The target was a bacterial 4-fold beta flower domain-containing protein, possibly just one domain of it: MGLYTKNGRPLQVVNDKIYSKSGKIVGRIKGKNVYGTDGAYVGTIVSERLLYRSTYSGRRSSSFTAGNRMGTSKANRVKSALWGDEPNIPD

The starting design was a 77-residue helical minibinder: MSIEEIVEAFKKFQDKDNAEIFRYFLEQTGGNIAAAARAQKQYYLDEMAALRGGGEKESVLQALESFEEAMRRLLSQ

A model of the two together, with the target as the first chain:
Amino acid sequence: MGLYTKNGRPLQVVNDKIYSKSGKIVGRIKGKNVYGTDGAYVGTIVSERLLYRSTYSGRRSSSFTAGNRMGTSKANRVKSALWGDEPNIPD
Amino acid sequence: MSIEEIVEAFKKFQDKDNAEIFRYFLEQTGGNIAAAARAQKQYYLDEMAALRGGGEKESVLQALESFEEAMRRLLSQ
């Protein structure tokens, strides 16, 4: 399963958790949205892209704890034409 | 014209996303404008085909329409 940011940076999906290319925790999936460890909105998943969509940016979820993991060597993809901004990713 | 000059001229007519995607396809085609434009159109068609929601498809279609208008303006210079 492949997930990429708006700009085409690769992400890792493990169960309900999303990690950056370098393996740093990004957040967890709740419905179509991803929320960081502090519960703050990170982005919305559409198709295979994680997009920052300002209409959802005020939403929050509960906080959680997660460790990091091993990085990935996947290459970047072309930027998506889907509406939304590049989410703030720890890489 | 260099790829950078083509992209900068294109930005006069377009939003940032179309210009950045066009830079990618210009790099893939060695600066061939017509080939890059065909590749970008096909990319948008593929992106729309993968989407389930009509609103998401419409958003990508609007990006394609804007891209094609900007291309017409660029080629008229």

The site centered on a target loop running from Arg77 to Trp83. It offered hydrophobic surface at Val78, Ala81, Leu82 and Trp83, with positive charges in and around it, including Lys6, Arg49, Arg53 and Lys79. The binder's second helix lay against Val78 and Lys79, its third hydrogen-bonded to the middle of the loop, and its fourth met Leu82 and the strand residue Val46.

Each candidate was made from the best design so far, called the template. All structures and outcomes here were computed predictions about the interface, and none was measured.

## Candidate 1: Ser59→Glu

Ser59, on the binder's fourth helix, only grazed the target's Trp83. With Ser59→Glu, predicted affinity rose, and this candidate became the template.

The glutamate formed a salt bridge with the target's Arg53, rested against Leu82 and Trp83, and hydrogen-bonded to the Trp83 backbone. Elsewhere on the binder, Gln62 reached Trp83 and Glu56 gave up its own bridge to Arg53. The longer side chain probably helped by spanning a gap that serine had left open.

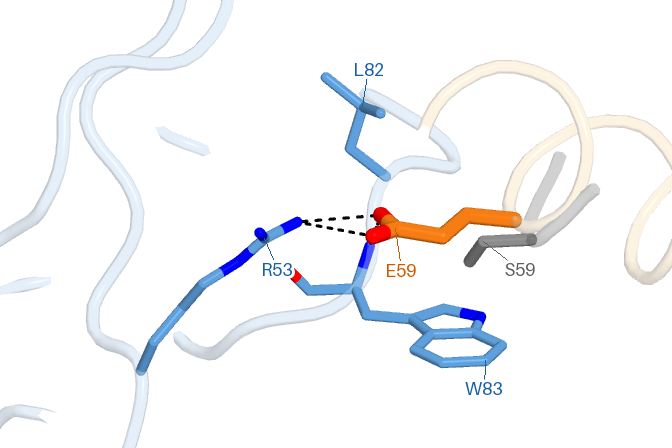
Ser59→Glu beside Arg53, Leu82 and Trp83, with the old side chain gray, the new one orange and target residues blue. Throughout, dashed lines are the polar contacts of just the one model drawn; the description keeps to bonds found in a majority of the models.

## Candidate 2: Glu20→Tyr + Tyr43→Glu

The binder's Glu20 had paired with the target's Lys79, while Tyr43 leaned on Val78 and hydrogen-bonded to Arg49 and the Lys79 backbone. Exchanging their residue types was strongly disfavored by the calculation. No reliable binding arrangement emerged, and the lost charge pair, the lost ring or both could have been responsible.

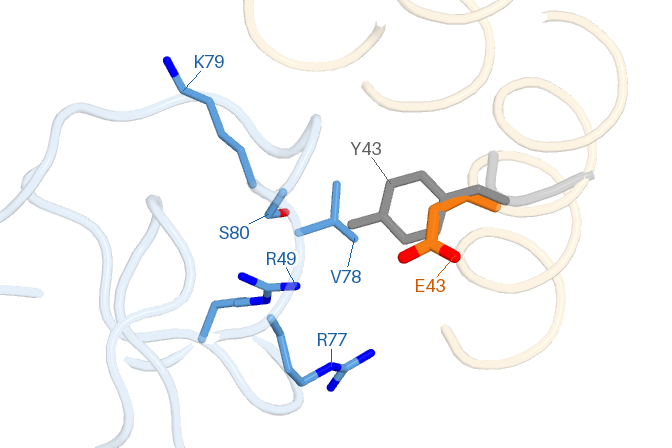
Tyr43→Glu overlaid on the template's pose, with target residues Arg49, Val78 and Lys79.

## Candidate 3: Glu47→Tyr + Leu51→Lys + Glu59→Leu + Val60→Arg

Together, the original residues covered the target from Ser80 to Trp83, with Glu47 hydrogen-bonding to Ser80 and the Ala81 backbone. The candidate came out far behind in the prediction and could not be placed with confidence. Putting positive charges where Leu51 and Val60 had met the target's hydrophobic Leu82 was one plausible cause.

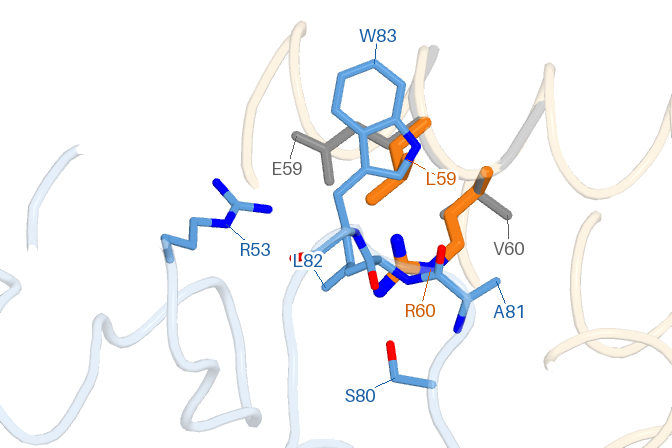
Val60→Arg and Glu59→Leu overlaid on the template's pose, near the target's Arg53, Ala81, Leu82 and Trp83.

## Candidate 4: Tyr43→Asp

This substitution changed only the tyrosine that touched the target's Arg49, Val78 and Lys79. Predicted affinity fell sharply, and the binder's placement became uncertain. An acid might seem a natural partner for Arg49, but aspartate was probably too short and polar to replace a ring that covered Val78 and reached the loop backbone.

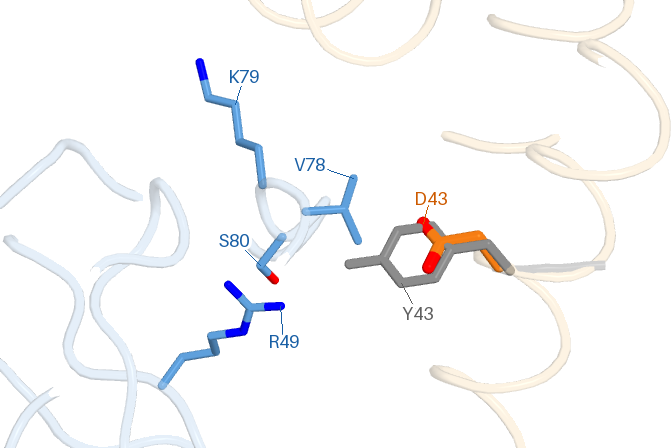
Tyr43→Asp overlaid on the template's pose, among the target's Arg49, Val78, Lys79 and Ser80.

## Candidate 5: Tyr24→Trp + Glu47→Phe + Glu59→Tyr + Val60→Ile

In the template, Tyr24 met the target's Val78, Val60 met Ala81 and Leu82, and both glutamates hydrogen-bonded to the loop backbone. Enlarging all four was predicted to be very harmful. There was no dependable complex to inspect, though the extra bulk may have crowded the loop just as its polar partners were removed.

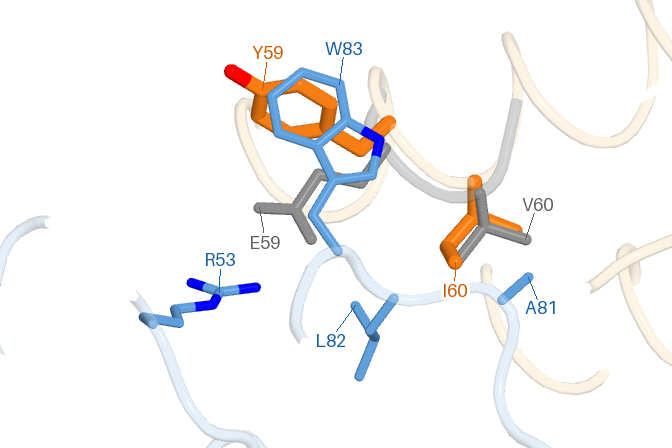
Glu59→Tyr and Val60→Ile overlaid on the template's pose, beside the target's Arg53, Ala81, Leu82 and Trp83.

## Candidate 6: Ile21→Tyr + Glu59→Val

The binder's Ile21 nestled against the target's Val78, Lys79 and Ala81, and Glu59 spanned Arg53, Leu82 and Trp83. The calculation heavily disfavored this pair and left the binding geometry unresolved. Tyrosine may have been too large for the isoleucine's space, and valine had neither the reach nor the charge of glutamate.

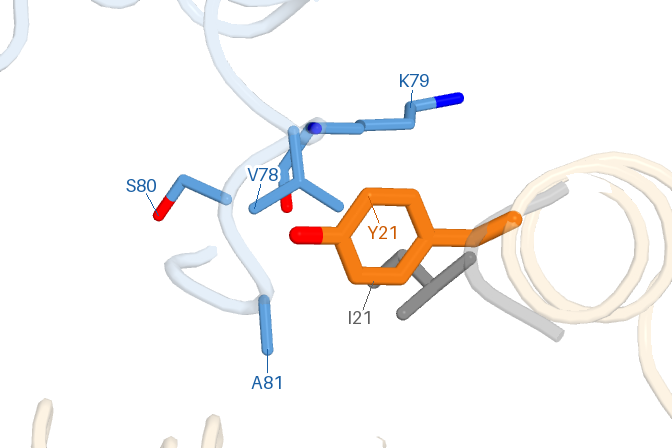
Ile21→Tyr overlaid on the template's pose, against target residues Val78 through Ala81.

## Candidate 7: Tyr43→Ile + Gln62→Ile

Isoleucines replaced Tyr43, which engaged the target's Arg49, Val78 and Lys79, and Gln62, which lay on Trp83. This candidate came out behind in the prediction.

Ile62 still lay on Trp83, but Ile43 hardly reached Val78, and its side chain could make no hydrogen bonds. That made position 43 the likelier source of the decline.

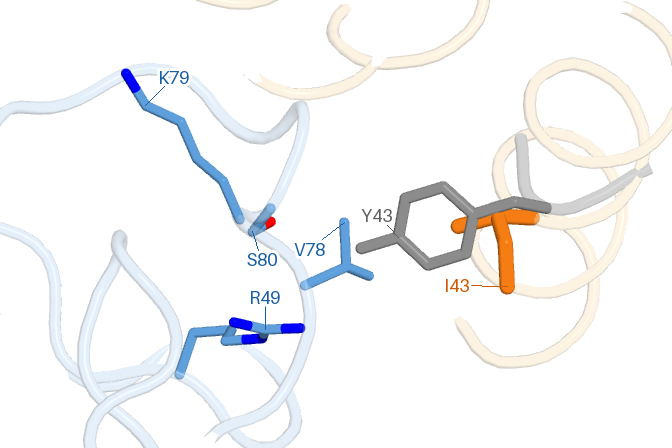
Tyr43→Ile with the target's Arg49, Val78, Lys79 and Ser80.

## Candidate 8: Leu51→Ala

Leu51 sat in a binder loop, touching the target's Leu82. Trimming it to alanine was predicted to be harmless, though no improvement, so the template kept its leucine.

Ala51 made no lasting contact, and the binder's Glu56 now met Leu82, perhaps compensating. Glu47 also lost its hydrogen bonds to the target, and Val60 its contact with Ala81. The contacts did not explain why this cost so little.

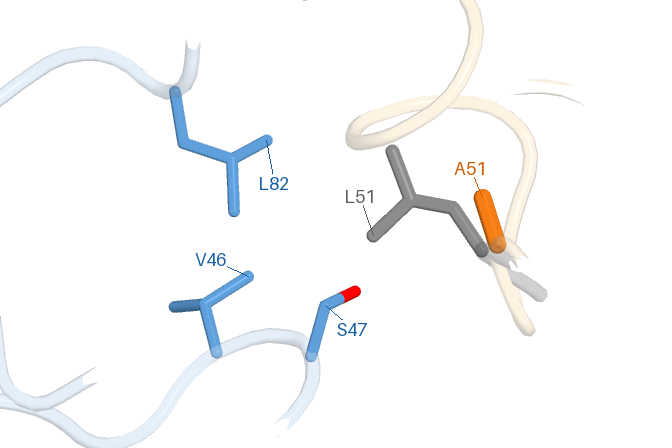
Leu51→Ala near the target's Val46, Ser47 and Leu82.

## Candidate 9: Glu59→Asp

Glu59 bridged to the target's Arg53 while lying along Leu82 and Trp83. With aspartate, the same charge on a chain one carbon shorter, predicted affinity dropped steeply.

The salt bridge survived, but the packing and the hydrogen bond to the Trp83 backbone disappeared, as did the binder's Gln62 contact with Trp83. Charge alone was apparently insufficient here without the length to reach the loop.

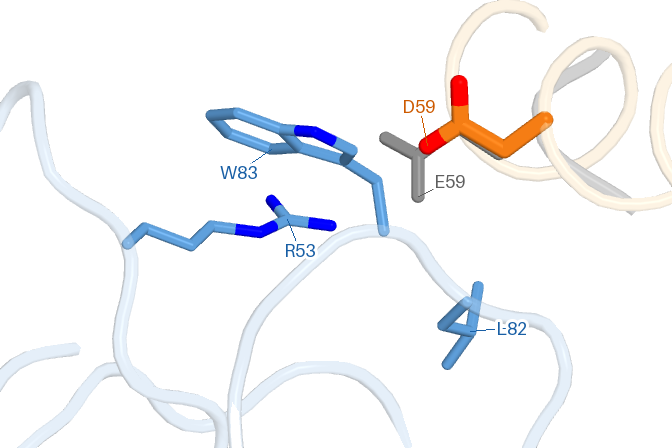
Glu59→Asp beside the target's Arg53, Leu82 and Trp83.

## Candidate 10: Ile21→Ser + Glu56→Leu

Ile21 had fitted against the target's Val78, Lys79 and Ala81, and Glu56 against Val46. The combination finished far behind in the prediction, without a trustworthy bound structure. A small polar serine could have left hydrophobic loop surface uncovered, although this candidate alone could not separate the two substitutions.

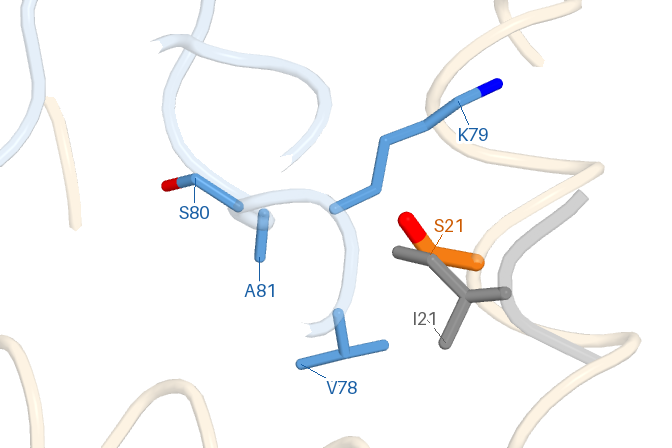
Ile21→Ser with target residues Val78 through Ala81.

## Candidate 11: Asp17→Ser + Phe25→Trp + Glu56→Gln + Glu59→Tyr

The binder's Asp17 paired with the target's Lys6 and Lys79, Phe25 skimmed Val78, Glu56 touched Val46, and Glu59 held Arg53, Leu82 and Trp83. The set was strongly disfavored by the calculation.

Ser17 and Trp25 made only glancing contact, and Gln56 hydrogen-bonded to Arg53. Tyr59 still covered Leu82 and Trp83 but lacked the salt bridge and backbone hydrogen bond. Stripping acids from a surface facing lysines and arginines probably contributed.

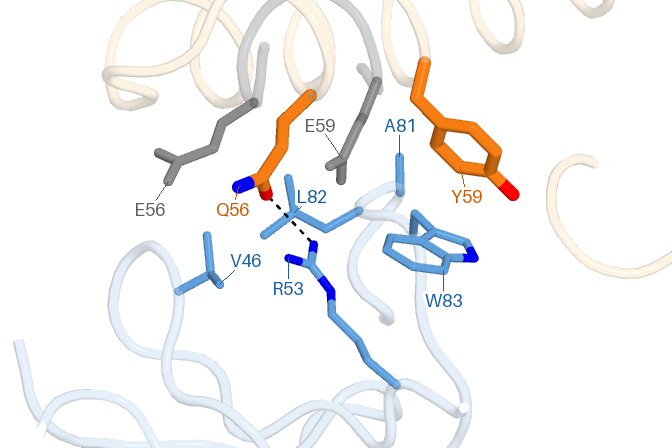
Glu59→Tyr and Glu56→Gln near the target's Val46, Arg53, Leu82 and Trp83.

## Candidate 12: Tyr43→Gln + Glu47→Val + Leu51→Ala + Glu59→His

Tyr43, Glu47 and Glu59 hydrogen-bonded to the target's backbone at Lys79, Ala81 and Trp83 respectively, and Leu51 touched Leu82. Replacing them together was predicted to be severely harmful, and no convincing complex formed. Disturbing so much of the hold on the loop was a likely reason, but no single substitution could be blamed.

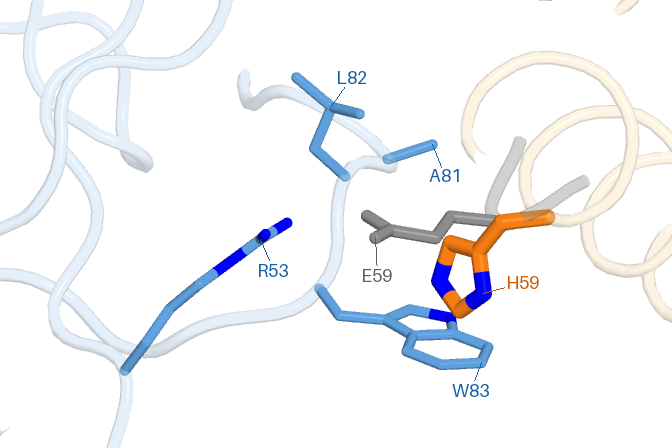
Glu59→His overlaid on the template's pose, with the target's Arg53, Ala81, Leu82 and Trp83.

## Candidate 13: Glu56→Asp

Glu56, on the fourth helix, rested on the target's Val46. Shortening it caused a large fall in predicted affinity.

Asp56 left Val46, gaining a salt bridge to Arg53 and contact with Leu82. Meanwhile, the binder's Glu59 came off Leu82 and Gln62 came off Trp83. The new charge pair seemed to come at the expense of more useful packing nearby.

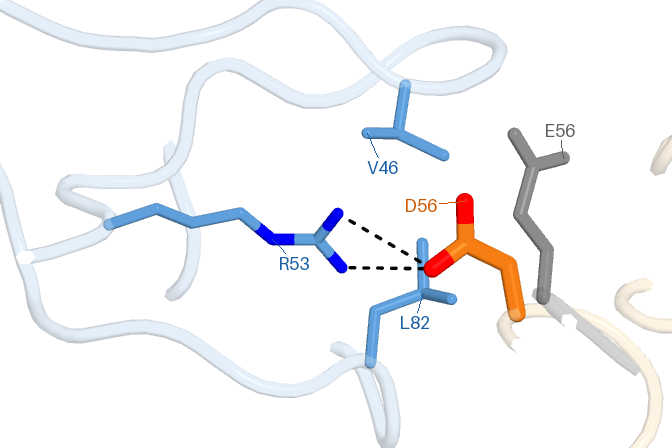
Glu56→Asp among the target's Val46, Arg53 and Leu82.

## Candidate 14: Glu20→Asp + Tyr43→His

Glu20 lay against the target's Lys79 and paired with its charge, while Tyr43 contacted Arg49, Val78 and the Lys79 backbone. The calculation favored this candidate, which became the new template.

Asp20 kept the salt bridge. His43 lost the Arg49 hydrogen bond but preserved the Val78 packing and the backbone bond. The binder's Phe25 also settled onto Val78, although its Lys16 ended up near the like-charged Lys79. A smaller ring may have allowed a closer fit, but neither substitution was tested alone.

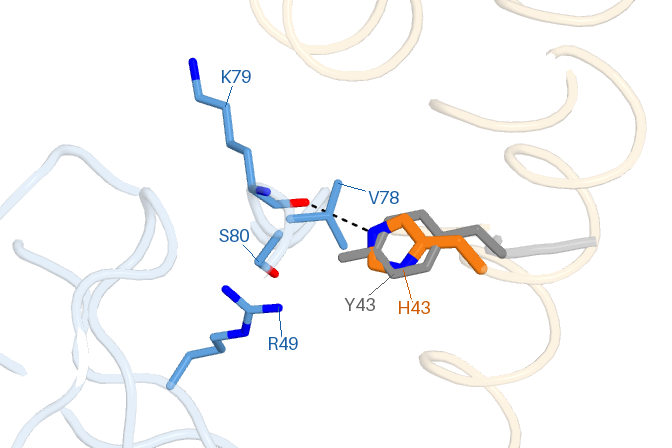
Tyr43→His with the target's Arg49, Val78, Lys79 and Ser80.

## Candidate 15: Phe10→Leu

Phe10, on the binder's first helix, had no persistent contact with the target. Changing it to leucine left the prediction about level, and the template stood. Leu10 also stayed clear of the target, which probably explained the indifference.

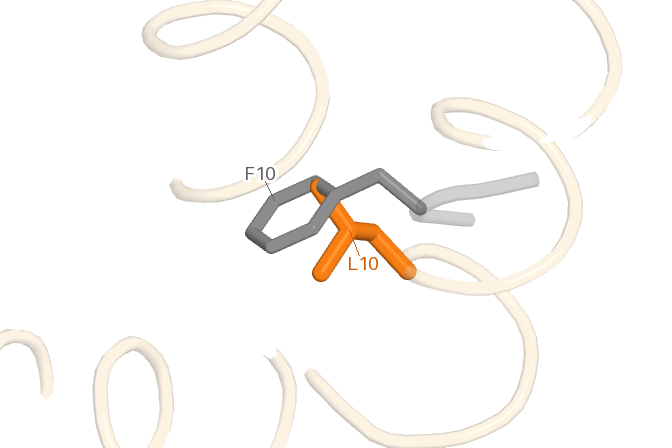
Phe10→Leu, with no target residue near enough to be drawn.

## Candidate 16: Glu56→Leu

Here Glu56, still resting on the target's Val46, was changed to leucine on its own. The substitution was predicted to be harmless but brought no gain and was not kept.

Leu56 maintained the Val46 contact, suggesting that packing mattered more than charge at this position. It also pointed to Ile21→Ser as the trouble in candidate 10, although the template had since changed.

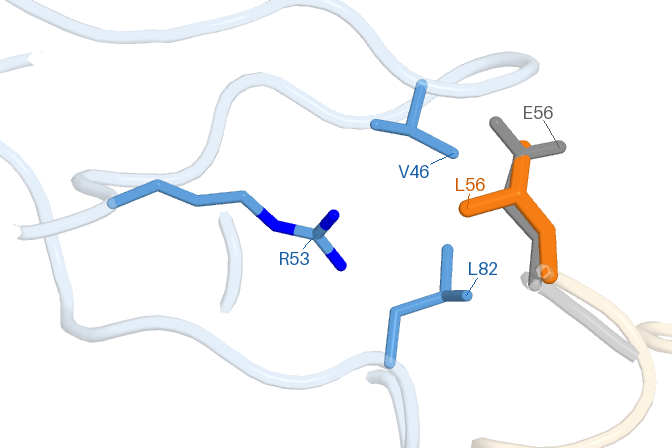
Glu56→Leu beside the target's Val46, Arg53 and Leu82.

## Candidate 17: Asp20→Gln + Tyr24→Leu + Glu56→Phe + Glu59→Trp

Asp20 and Tyr24 met the target's Lys79 and Val78, while Glu56 and Glu59 covered Val46, Arg53, Leu82 and Trp83. Predicted affinity plunged, and the binder found no well-defined position. Two large aromatics a helical turn apart may have overfilled the space by Leu82, and the loss of negative charge could have added to the cost.

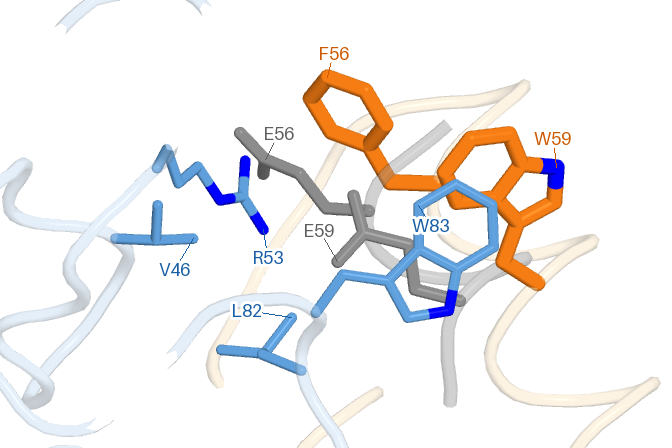
Glu59→Trp and Glu56→Phe overlaid on the template's pose, near the target's Val46, Arg53, Leu82 and Trp83.

## Candidate 18: Gln14→Thr + Ala34→Leu + Glu59→His + Glu69→Ala

Of these binder residues, only Glu59 consistently touched the target, at Arg53, Leu82 and Trp83. The candidate came out ahead in the prediction, and all four substitutions entered the template.

His59 lay against Leu82 and Trp83 and hydrogen-bonded to the Ala81 backbone. The binder's Glu56 resumed its bridge to Arg53, and Tyr24 reached the target's Arg77. Histidine plausibly supplied packing while its neighbor supplied charge. The other new residues made no steady contact, but indirect contributions could not be excluded.

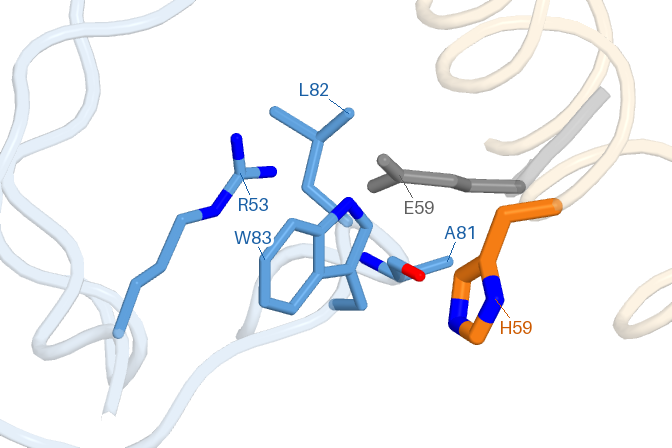
Glu59→His with the target's Arg53, Ala81, Leu82 and Trp83.

## Candidate 19: Asp20→Gln

Asp20 formed a salt bridge with the target's Lys79. A neutral glutamine was neither favored nor disfavored by the calculation, and aspartate stayed. Gln20 hydrogen-bonded to the same lysine, which may have sufficed with the binder's Asp17 still providing a countercharge.

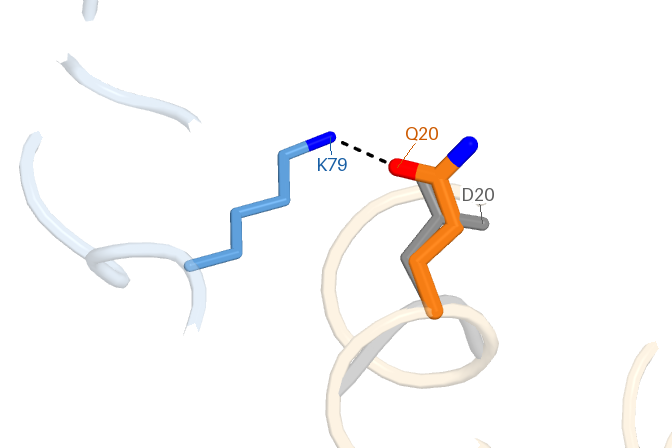
Asp20→Gln beside the target's Lys79.

## The final design and the target's preferences

Candidate 18 was the best design overall, far ahead of the start in the prediction. It carried Gln14→Thr + Glu20→Asp + Ala34→Leu + Tyr43→His + Ser59→His + Glu69→Ala.

Its sequence was: MSIEEIVEAFKKFTDKDNADIFRYFLEQTGGNILAAARAQKQHYLDEMAALRGGGEKEHVLQALESFEAAMRRLLSQ

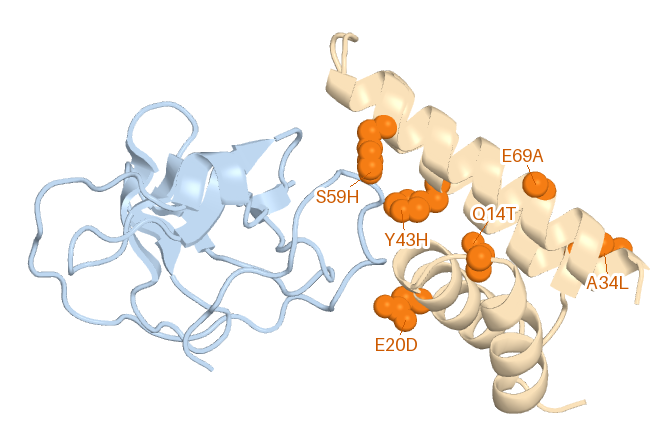
The final complex, with the target pale blue, the binder pale orange and side chains that differ from the start as orange spheres.

The predictions favored a binder that covered the target loop's hydrophobic side chains while hydrogen-bonding to its backbone. Binder positions 43 and 59 did both. At 43, that meant a ring able to form a hydrogen bond, tyrosine or histidine, against Val78 and Lys79. At 59, it meant a polar side chain long enough to reach Leu82 and Trp83: glutamate, or histidine in the final combination. Between them, Glu47 bonded to the target's Ser80 and Ala81.

Around these, the favored designs kept hydrophobic packing from the binder's Ile21, Tyr24, Phe25, Tyr44 and Val60, and an acid at 17 facing the target's lysines, though none of these was tested alone. There was more latitude at 20, which accepted glutamine, at 51, which accepted alanine, and at 56, where glutamate or leucine could reach the target's Val46.

The predictions argued most directly against aspartate at 43, 56 or 59, where a negative charge did not appear to make up for lost reach. They also disfavored combinations that replaced Ile21, stripped away several acids, or pushed bulky aromatics or positive charges toward the target's Leu82.